The target is a response regulator receiver domain-containing protein from Bacteroidota. The site is a largely hydrophobic helical face, bordered by loops that offer backbone groups and a few polar side chains.

Target sequence: MKRILIIEDDLLISSLVQFRLKKDGYETIVVKDGNEGIKAIDEENPDLIITDVMMPFRSGIEIIHHARQHKPDVPIIVLSSLGEEEEVVLEAFNLGVSDFIPKPFNPNELAIRVKRALR

The starting binder is a 125-residue nanobody: EVQLVESGGRLVRTGGSLRLSCAASGYTGGRYISGWFRQAPGKEREVVAAINSSGGPLWYADSVKGRFTISRDNAKNTVYLQMNSLKPEDTAVYYCARHVTRRLSSGGYESKTYWGQGTQVTVSS

The predicted pose of the binder on its target:
């Protein structure tokens, strides 16, 4: 059973992501801030990370950096608001994120992208 | 700013039906996701149904699938939840929610969920 870590502070977004992925048989862990996200990367040993970078500056990028240092083979998908600064987007790509999914999103499309990233 | 007002909650008997409405006002253009949540006494708020601004239903909780239908009328800026075959377990405060993404005048960006005040649904035996 694959374990997916969801780092997202918005209840509507996190609920849709979590429940859609549970339907596909994934184990899901939701955390609501970057500090808990970093802790969960280390302690829960996720197979895939979904993180929002719209949180206050650095929290999404810090999570990506931490994961690449400590869990280099774990794919990372970013939930993006399409209004993020070019610098933030470029840094995420340079750190090797697997995908960006714009908000608002379709949970069925998100599930397809998760399945692809886990291959 | 977006304001959401739920209506339609009331006491109904087991097996009955009820339609909830969620009227939106304020900034209502663009793309959004709307959802219905419920909160029973002593439980956390849970999503029961969701819908996209330009498509059909996105999600139903297993506990309501086949019994509840989410729909929208964009001309009226209103999202509905049709609740059929009601059970006592459906008793809760029902909240509508809408996630909107917008550009701020300051040049920044906001992605935020707005919540209604809730409407009580009580299902008696």
């Amino acid at each position: 059973m694959k374990r997916i870590l969801i780092i997202e502070d918005d209840l509507l977004i996190s609920s849709l992501v979590q429940f859609r992925l549970k339907k596909d048989g994934y184990e899901t862990i939701v955390v609501k801030d970057g500090n808990e996200g970093i802790k969960a990367i280390d302690e829960e040993n996720p197979d895939l990370i979904i993180t929002d970078v719209m949180m206050p500056f650095r929290s999404g990028i810090e999570i990506i950096h931490h994961a690449r240092q400590h869990k280099p083979d774990v794919p990372i998908i970013v939930l993006s608001s399409l209004g993020e600064e070019e610098e933030v987007v470029l840094e995420a790509f340079n750190l090797g994120v697997s995908d960006f999914i714009p908000k608002p999103f379709n949970p069925n499309e998100l599930a397809i992208r998760v399945k692809r990233a886990l291959r | 700013e977006v304001q959401l007002v739920e209506s339609g909650g009331r006491l109904v008997r087991t097996g009955g039906s009820l339609r909830l409405s969620c009227a939106a006002s304020g900034y209502t253009g663009g793309r959004y996701i709307s959802g219905w949540f419920r909160q029973a006494p002593g439980k956390e708020r849970e999503v029961v149904a969701a819908i996209n601004s330009s498509g059909g239903p996105l999600w139903y909780a297993d506990s309501v699938k086949g019994r509840f239908t989410i729909s929208r009328d964009n001309a009226k800026n209103t999202v509905y939840l049709q609740m059929n075959s009601l059970k006592p377990e459906d008793t809760a405060v029902y909240y509508c929610a809408r996630h909107v993404t917008r550009r701020l005048s300051s040049g920044g960006y906001e992605s935020k969920t707005y919540w209604g005040q809730g409407t009580q649904v009580t299902v008696s035996s």

Numbering runs sequentially along each chain, with no antibody scheme. All structures here are computer models, and every effect on binding is predicted from them rather than measured.

Initially, the nanobody's framework residues F37, V47 and W115 cover target L11, L12, S15 and F19. CDR1 meets target L16 and P104, CDR2 reaches from target L16 to K23 and across to P107, and CDR3 touches target D10, L12, I13 and the S81 loop. Each round modifies the running best and is compared with it.

Round 1, R31S/L58F/R98K, is expected to reduce affinity sharply. In CDR1, S31 still touches target P104, while F58 in CDR2 adds target L16 to leucine's P107 contact. In CDR3, K98 loses a marginal contact with target L12. These modest changes don't explain so large a drop.

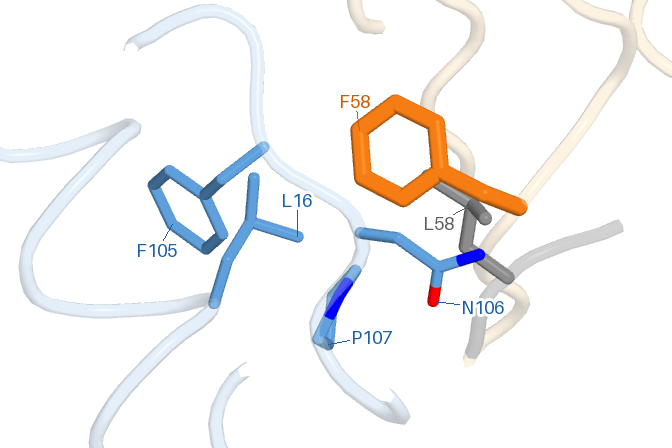
L58F beside target L16, F105, N106 and P107, with the old side chain gray, the new one orange and target residues blue. Only one of the repeated predictions is pictured each time, with dashes for its possible hydrogen bonds; the discussion ignores those that don't recur across predictions.

Round 2 tries A50L/L58I/Y109H, and predicted affinity falls steeply. Beforehand, CDR2's A50 and L58 rest on target L16 and P107, and CDR3's Y109 on target S81 and G83. The variant has no reliable bound model. Leucine may be too bulky where alanine already reaches the helix, but that substitution isn't isolated.

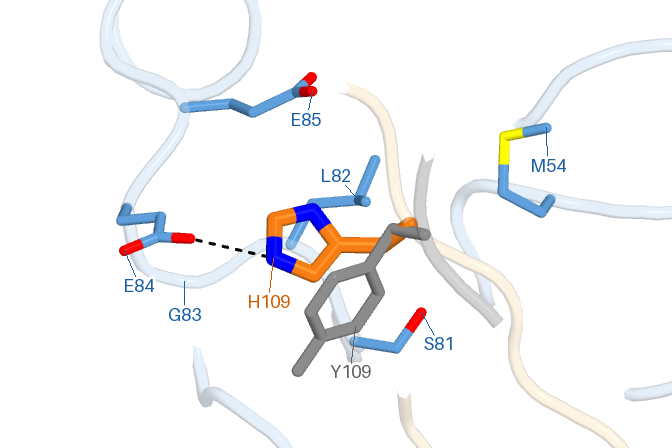
Y109H near target M54 and the loop from S81 to E85.

In round 3, A50S/L58N/K112R is expected to reduce affinity. S50 still meets target L16, N58 lets go of target P107, and CDR3's R112 only grazes target D10, as lysine did. New contacts elsewhere, including a hydrogen bond from binder P57's backbone to target N106, don't compensate. Polar groups may be a poor match for this greasy patch.

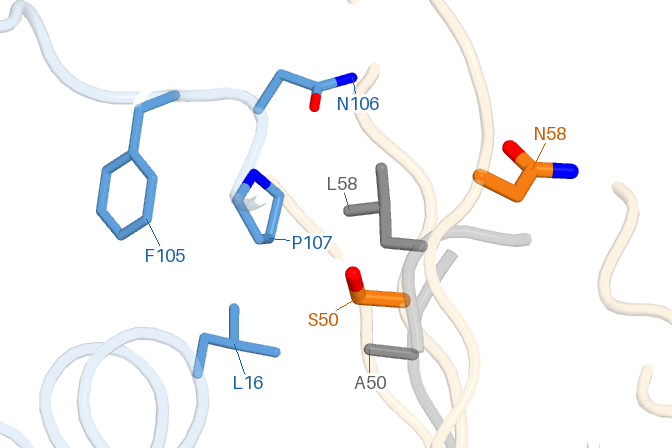
A50S and L58N with target L16, F105, N106 and P107.

A large predicted loss follows R98V/H99M/T113R in round 4. In the unedited CDR3, R98 skims target L12, H99 lies against target I13, and T113 touches target L12 and hydrogen-bonds to D10. Arginine might seem a natural partner for that aspartate, but the variant cannot be placed with confidence, so its contacts are unknown.

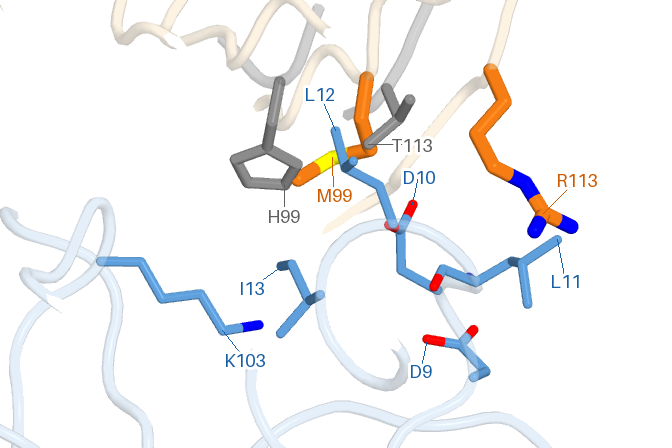
H99M and T113R with target D9 through I13 and K103.

Round 5's T101Q/E110F, both in CDR3, is expected to reduce affinity. Where threonine made only glancing contacts, Q101 hydrogen-bonds to the backbone of target K103 and leans on P104, but binder R31 loses its own P104 contact. Position 110 engages nothing steadily either way, so the phenylalanine may add hydrophobic surface for no return.

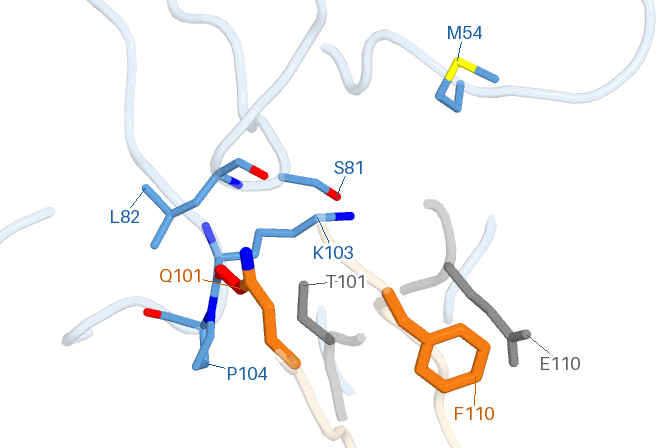
T101Q and E110F with target M54, S81, L82, K103 and P104.

Round 6, L58K/W59I in CDR2, leaves predicted affinity about level. K58 gives up target P107, and I59 retains only F19 of tryptophan's target partners F19, R20 and K23. Binder R31 also leaves target P104. Gains elsewhere, such as binder N52 hydrogen-bonding to the backbone of target F105, may offset this. The starting design remains the running best.

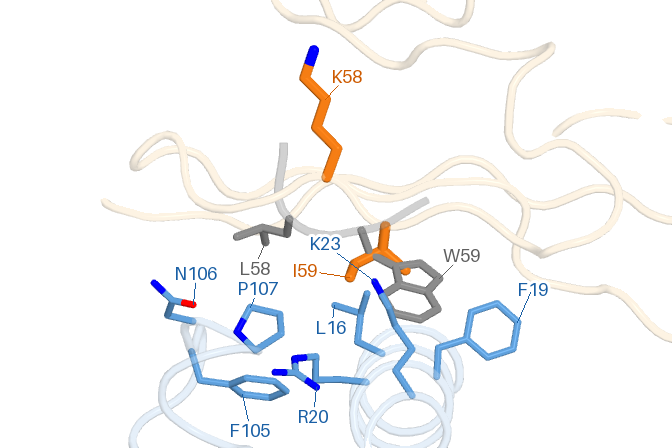
W59I and L58K with target L16, F19, R20, K23 and P107.

Round 7 brings I33M/T113S, which is expected to enhance affinity. In CDR1, isoleucine touched target L16 and P104, whereas methionine reaches I13, P104 and F105. Its flexible, unbranched chain plausibly fits better between helix and loop. S113 sheds threonine's contact with target L12 but hydrogen-bonds to D10 through both backbone and side chain, and binder T101 settles against target S81. Either substitution could be responsible, and both are carried forward.

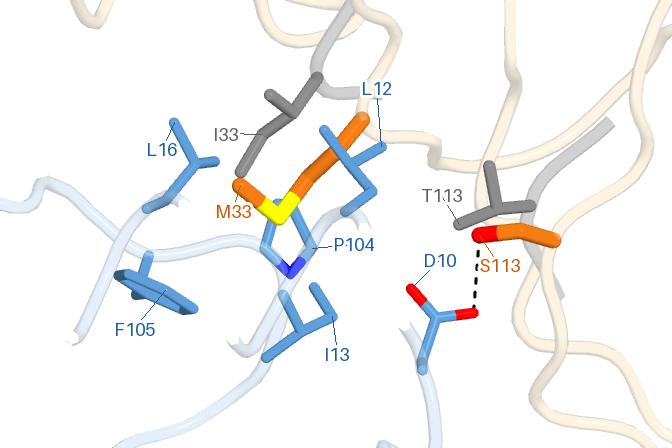
I33M and T113S with target D10, L12, I13, L16, P104 and F105.

With M33Y/S34M in round 8, expected affinity drops greatly. Y33 keeps methionine's partners, adds target L12 and L16, and hydrogen-bonds to the backbone of target F105. Its CDR1 neighbour M34 loses serine's faint touch on target L12, and binder L58 comes off target P107. More contacts need not mean a better fit: the ring may crowd the interface, or M34 may disturb the nanobody's fold.

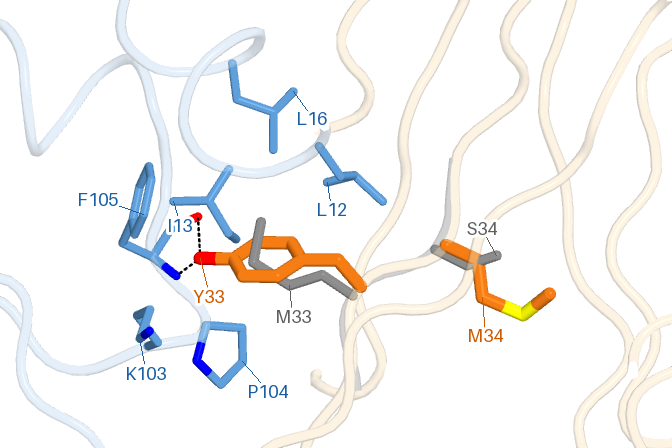
M33Y and S34M with target L12, I13, L16 and K103 through F105.

Round 9, A50L/L58R, is expected to reduce affinity severely. The original residues sit against target L16 and P107, and no dependable pose emerges for their replacements. Both variants containing A50L behave this way, which suggests limited room at binder position 50, although each also changes position 58.

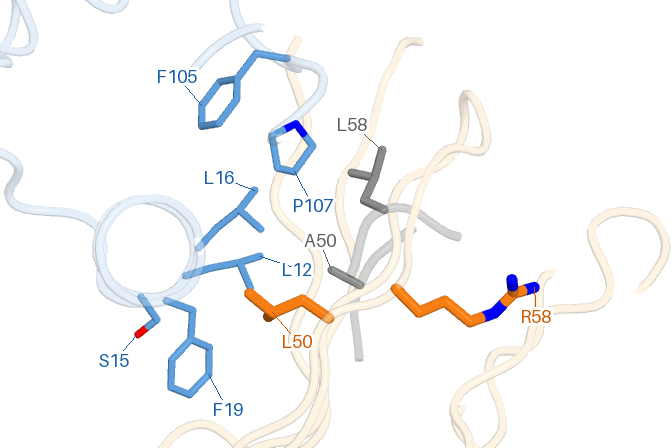
A50L and L58R with target L12, S15, L16, F19, F105 and P107.

Round 10 alters CDR3 with H99M/T101M/S111L, giving much weaker predicted binding. In the running best, H99 contacts target D10 and I13, T101 contacts target S81 and L82, and S111 hydrogen-bonds to target S81. The new complex is too uncertain to read, but purely hydrophobic replacements may suit this polar rim badly.

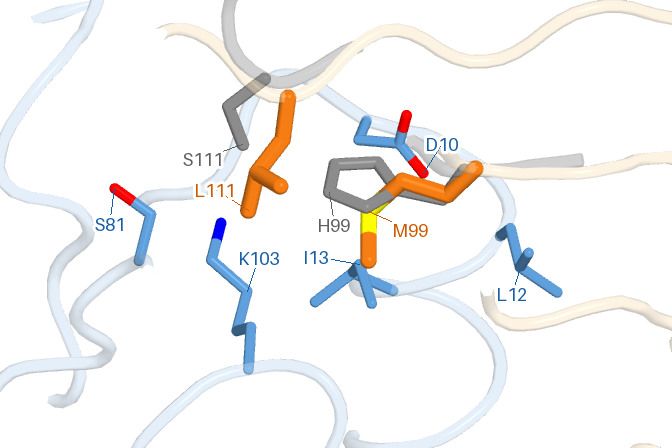
H99M and S111L with target D10, L12, I13, S81 and K103.

Round 11's lone substitution, N52D in CDR2, makes little difference to expected affinity. Asparagine just brushes target P104, and aspartate has no persistent partner. A salt bridge appears between binder D62 and target K23 without evident benefit, and the substitution is not kept.

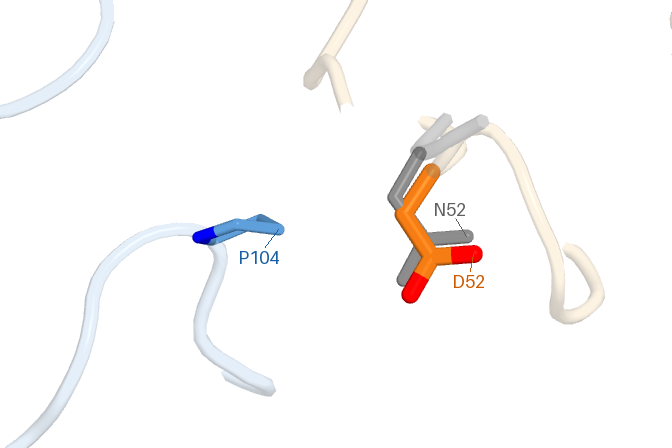
N52D beside target P104.

In round 12, G35E/W59D is expected to reduce affinity by a wide margin. CDR1's G35 scarcely reached target L12, while E35 presses a carboxylate against L12 and L16. D59 keeps target F19, loses L16 and forms a salt bridge with K23. Meanwhile binder F37 loses target L11 and L12, and binder A50 loses target L16. Burying charge and disrupting this packing probably cost more than a salt bridge repays.

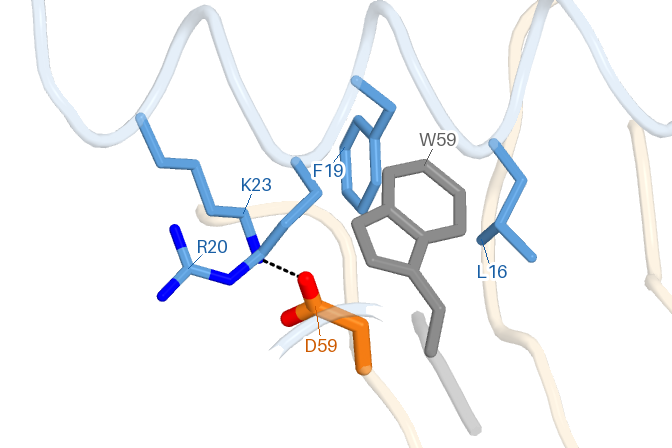
W59D with target L16, F19, R20 and K23.

Predicted affinity holds roughly steady with T101Q/Y109S in round 13. Q101 keeps target S81 and L82, adding K103 and a hydrogen bond to the L82 backbone. S109 abandons tyrosine's contacts with target M54 and G83, including a backbone hydrogen bond. Gain and loss may cancel, and the running best stays.

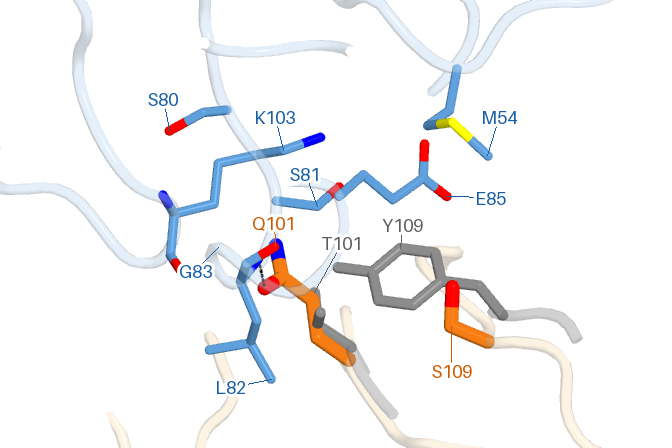
T101Q and Y109S with target M54, S80 through G83, E85 and K103.

Round 14, Y32F/G56E/T101V, is expected to enhance affinity. CDR1's position 32 only skims target P104 with either ring, and E56 in CDR2 gains a faint touch on target N106. Valine, shaped like threonine but lacking its hydroxyl, keeps target S81 and trades L82 for K103 and P104, whose nonpolar carbons may suit it. Binder R31 gains a hydrogen bond to the target K103 backbone, while binder S111 loses its bond to target S81. All three substitutions are kept, with their shares unresolved.

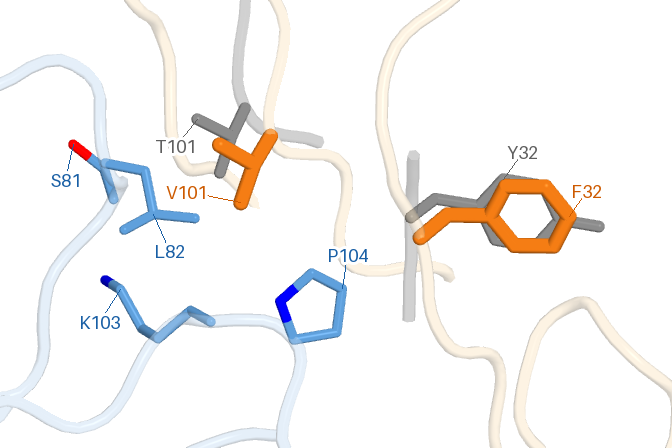
T101V and Y32F with target S81, L82, K103 and P104.

Round 15 tests M33L alone, and expected affinity declines. Methionine now spans target L12, I13, L16, P104 and F105, whereas leucine reaches only L12 and P104. Hydrophobicity alone seems insufficient here, with length and flexibility likely mattering too, and M33 stays.

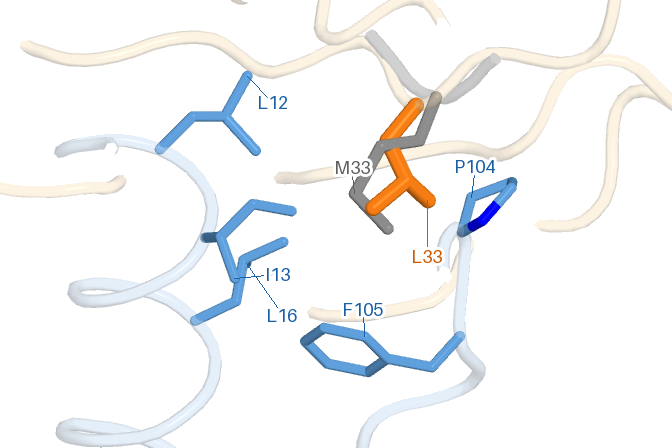
M33L with target L12, I13, L16, P104 and F105.

S34D, in round 16, is expected to enhance affinity. Neither side chain at this CDR1 position holds a target contact, and binder V101 actually loses target P104, so the contacts don't account for the gain. An effect on the nanobody's own conformation is possible. D34 joins the running best.

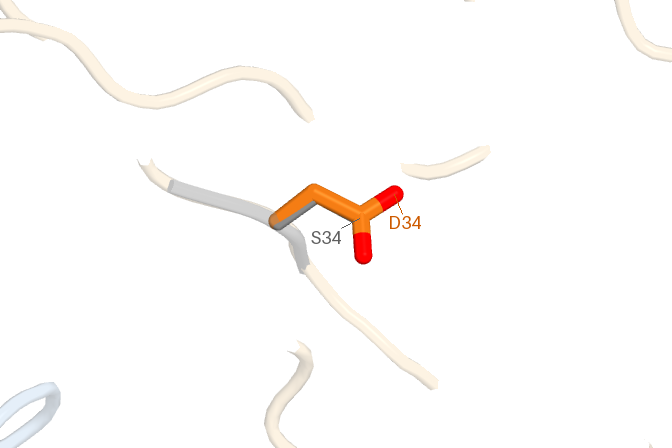
S34D, with no target residue near enough to draw.

Round 17, V101I/Y109F, leaves predicted affinity essentially unchanged. I101 meets target S81 and K103 as valine does, and F109 retains tyrosine's contact with target G83. The added carbon and missing hydroxyl appear to matter little, and neither substitution is adopted.

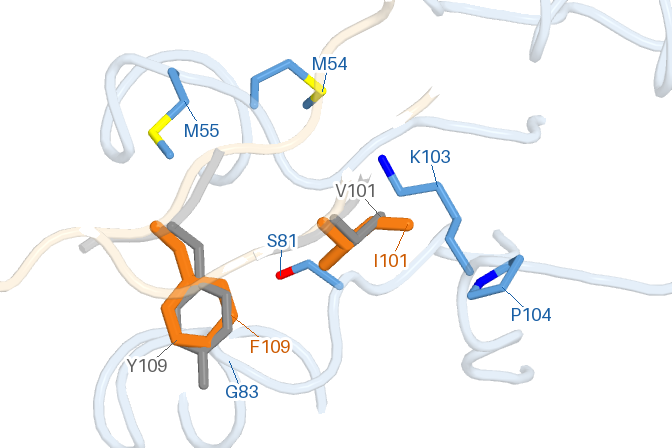
V101I and Y109F with target M54, M55, S81, G83, K103 and P104.

The overall best is the round 16 design, carrying Y32F/I33M/S34D/G56E/T101V/T113S. Its interface is confidently modelled, and it is predicted to bind far better than the start.

Final sequence: EVQLVESGGRLVRTGGSLRLSCAASGYTGGRFMDGWFRQAPGKEREVVAAINSSGEPLWYADSVKGRFTISRDNAKNTVYLQMNSLKPEDTAVYYCARHVVRRLSSGGYESKSYWGQGTQVTVSS

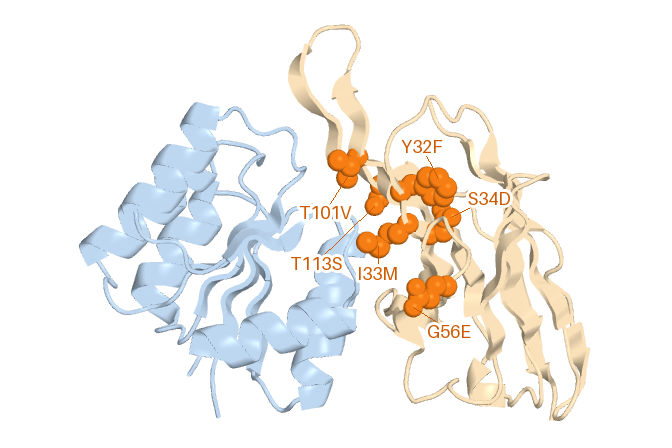
The whole final complex, target pale blue and binder pale orange, with side chains that differ from the start as orange spheres.

For this target, the predictions favor a closely fitting hydrophobic centre. Binder F37, V47, W115, a small A50 and W59 cover the target helix from L11 to K23, with binder L58 beside target P107. At binder position 33 they prefer a long, flexible methionine bridging that helix and target P104 and F105.

At the rim they favor compact hydrogen-bonding partners for target D10, namely binder H99 and S113, along with binder R31 reaching the target's loop backbone and a modest aliphatic residue at 101 against target S81 and K103. Aspartate is preferred at binder position 34 despite making no steady contact, and positions 58, 59 and 109 tolerate some changes in combination.

The predictions disfavor variants with extra bulk at binder position 50, an aromatic ring at 33, methionine at 99, or a charge pushed against target L12 and L16, though each of those warnings comes from substitutions made alongside others.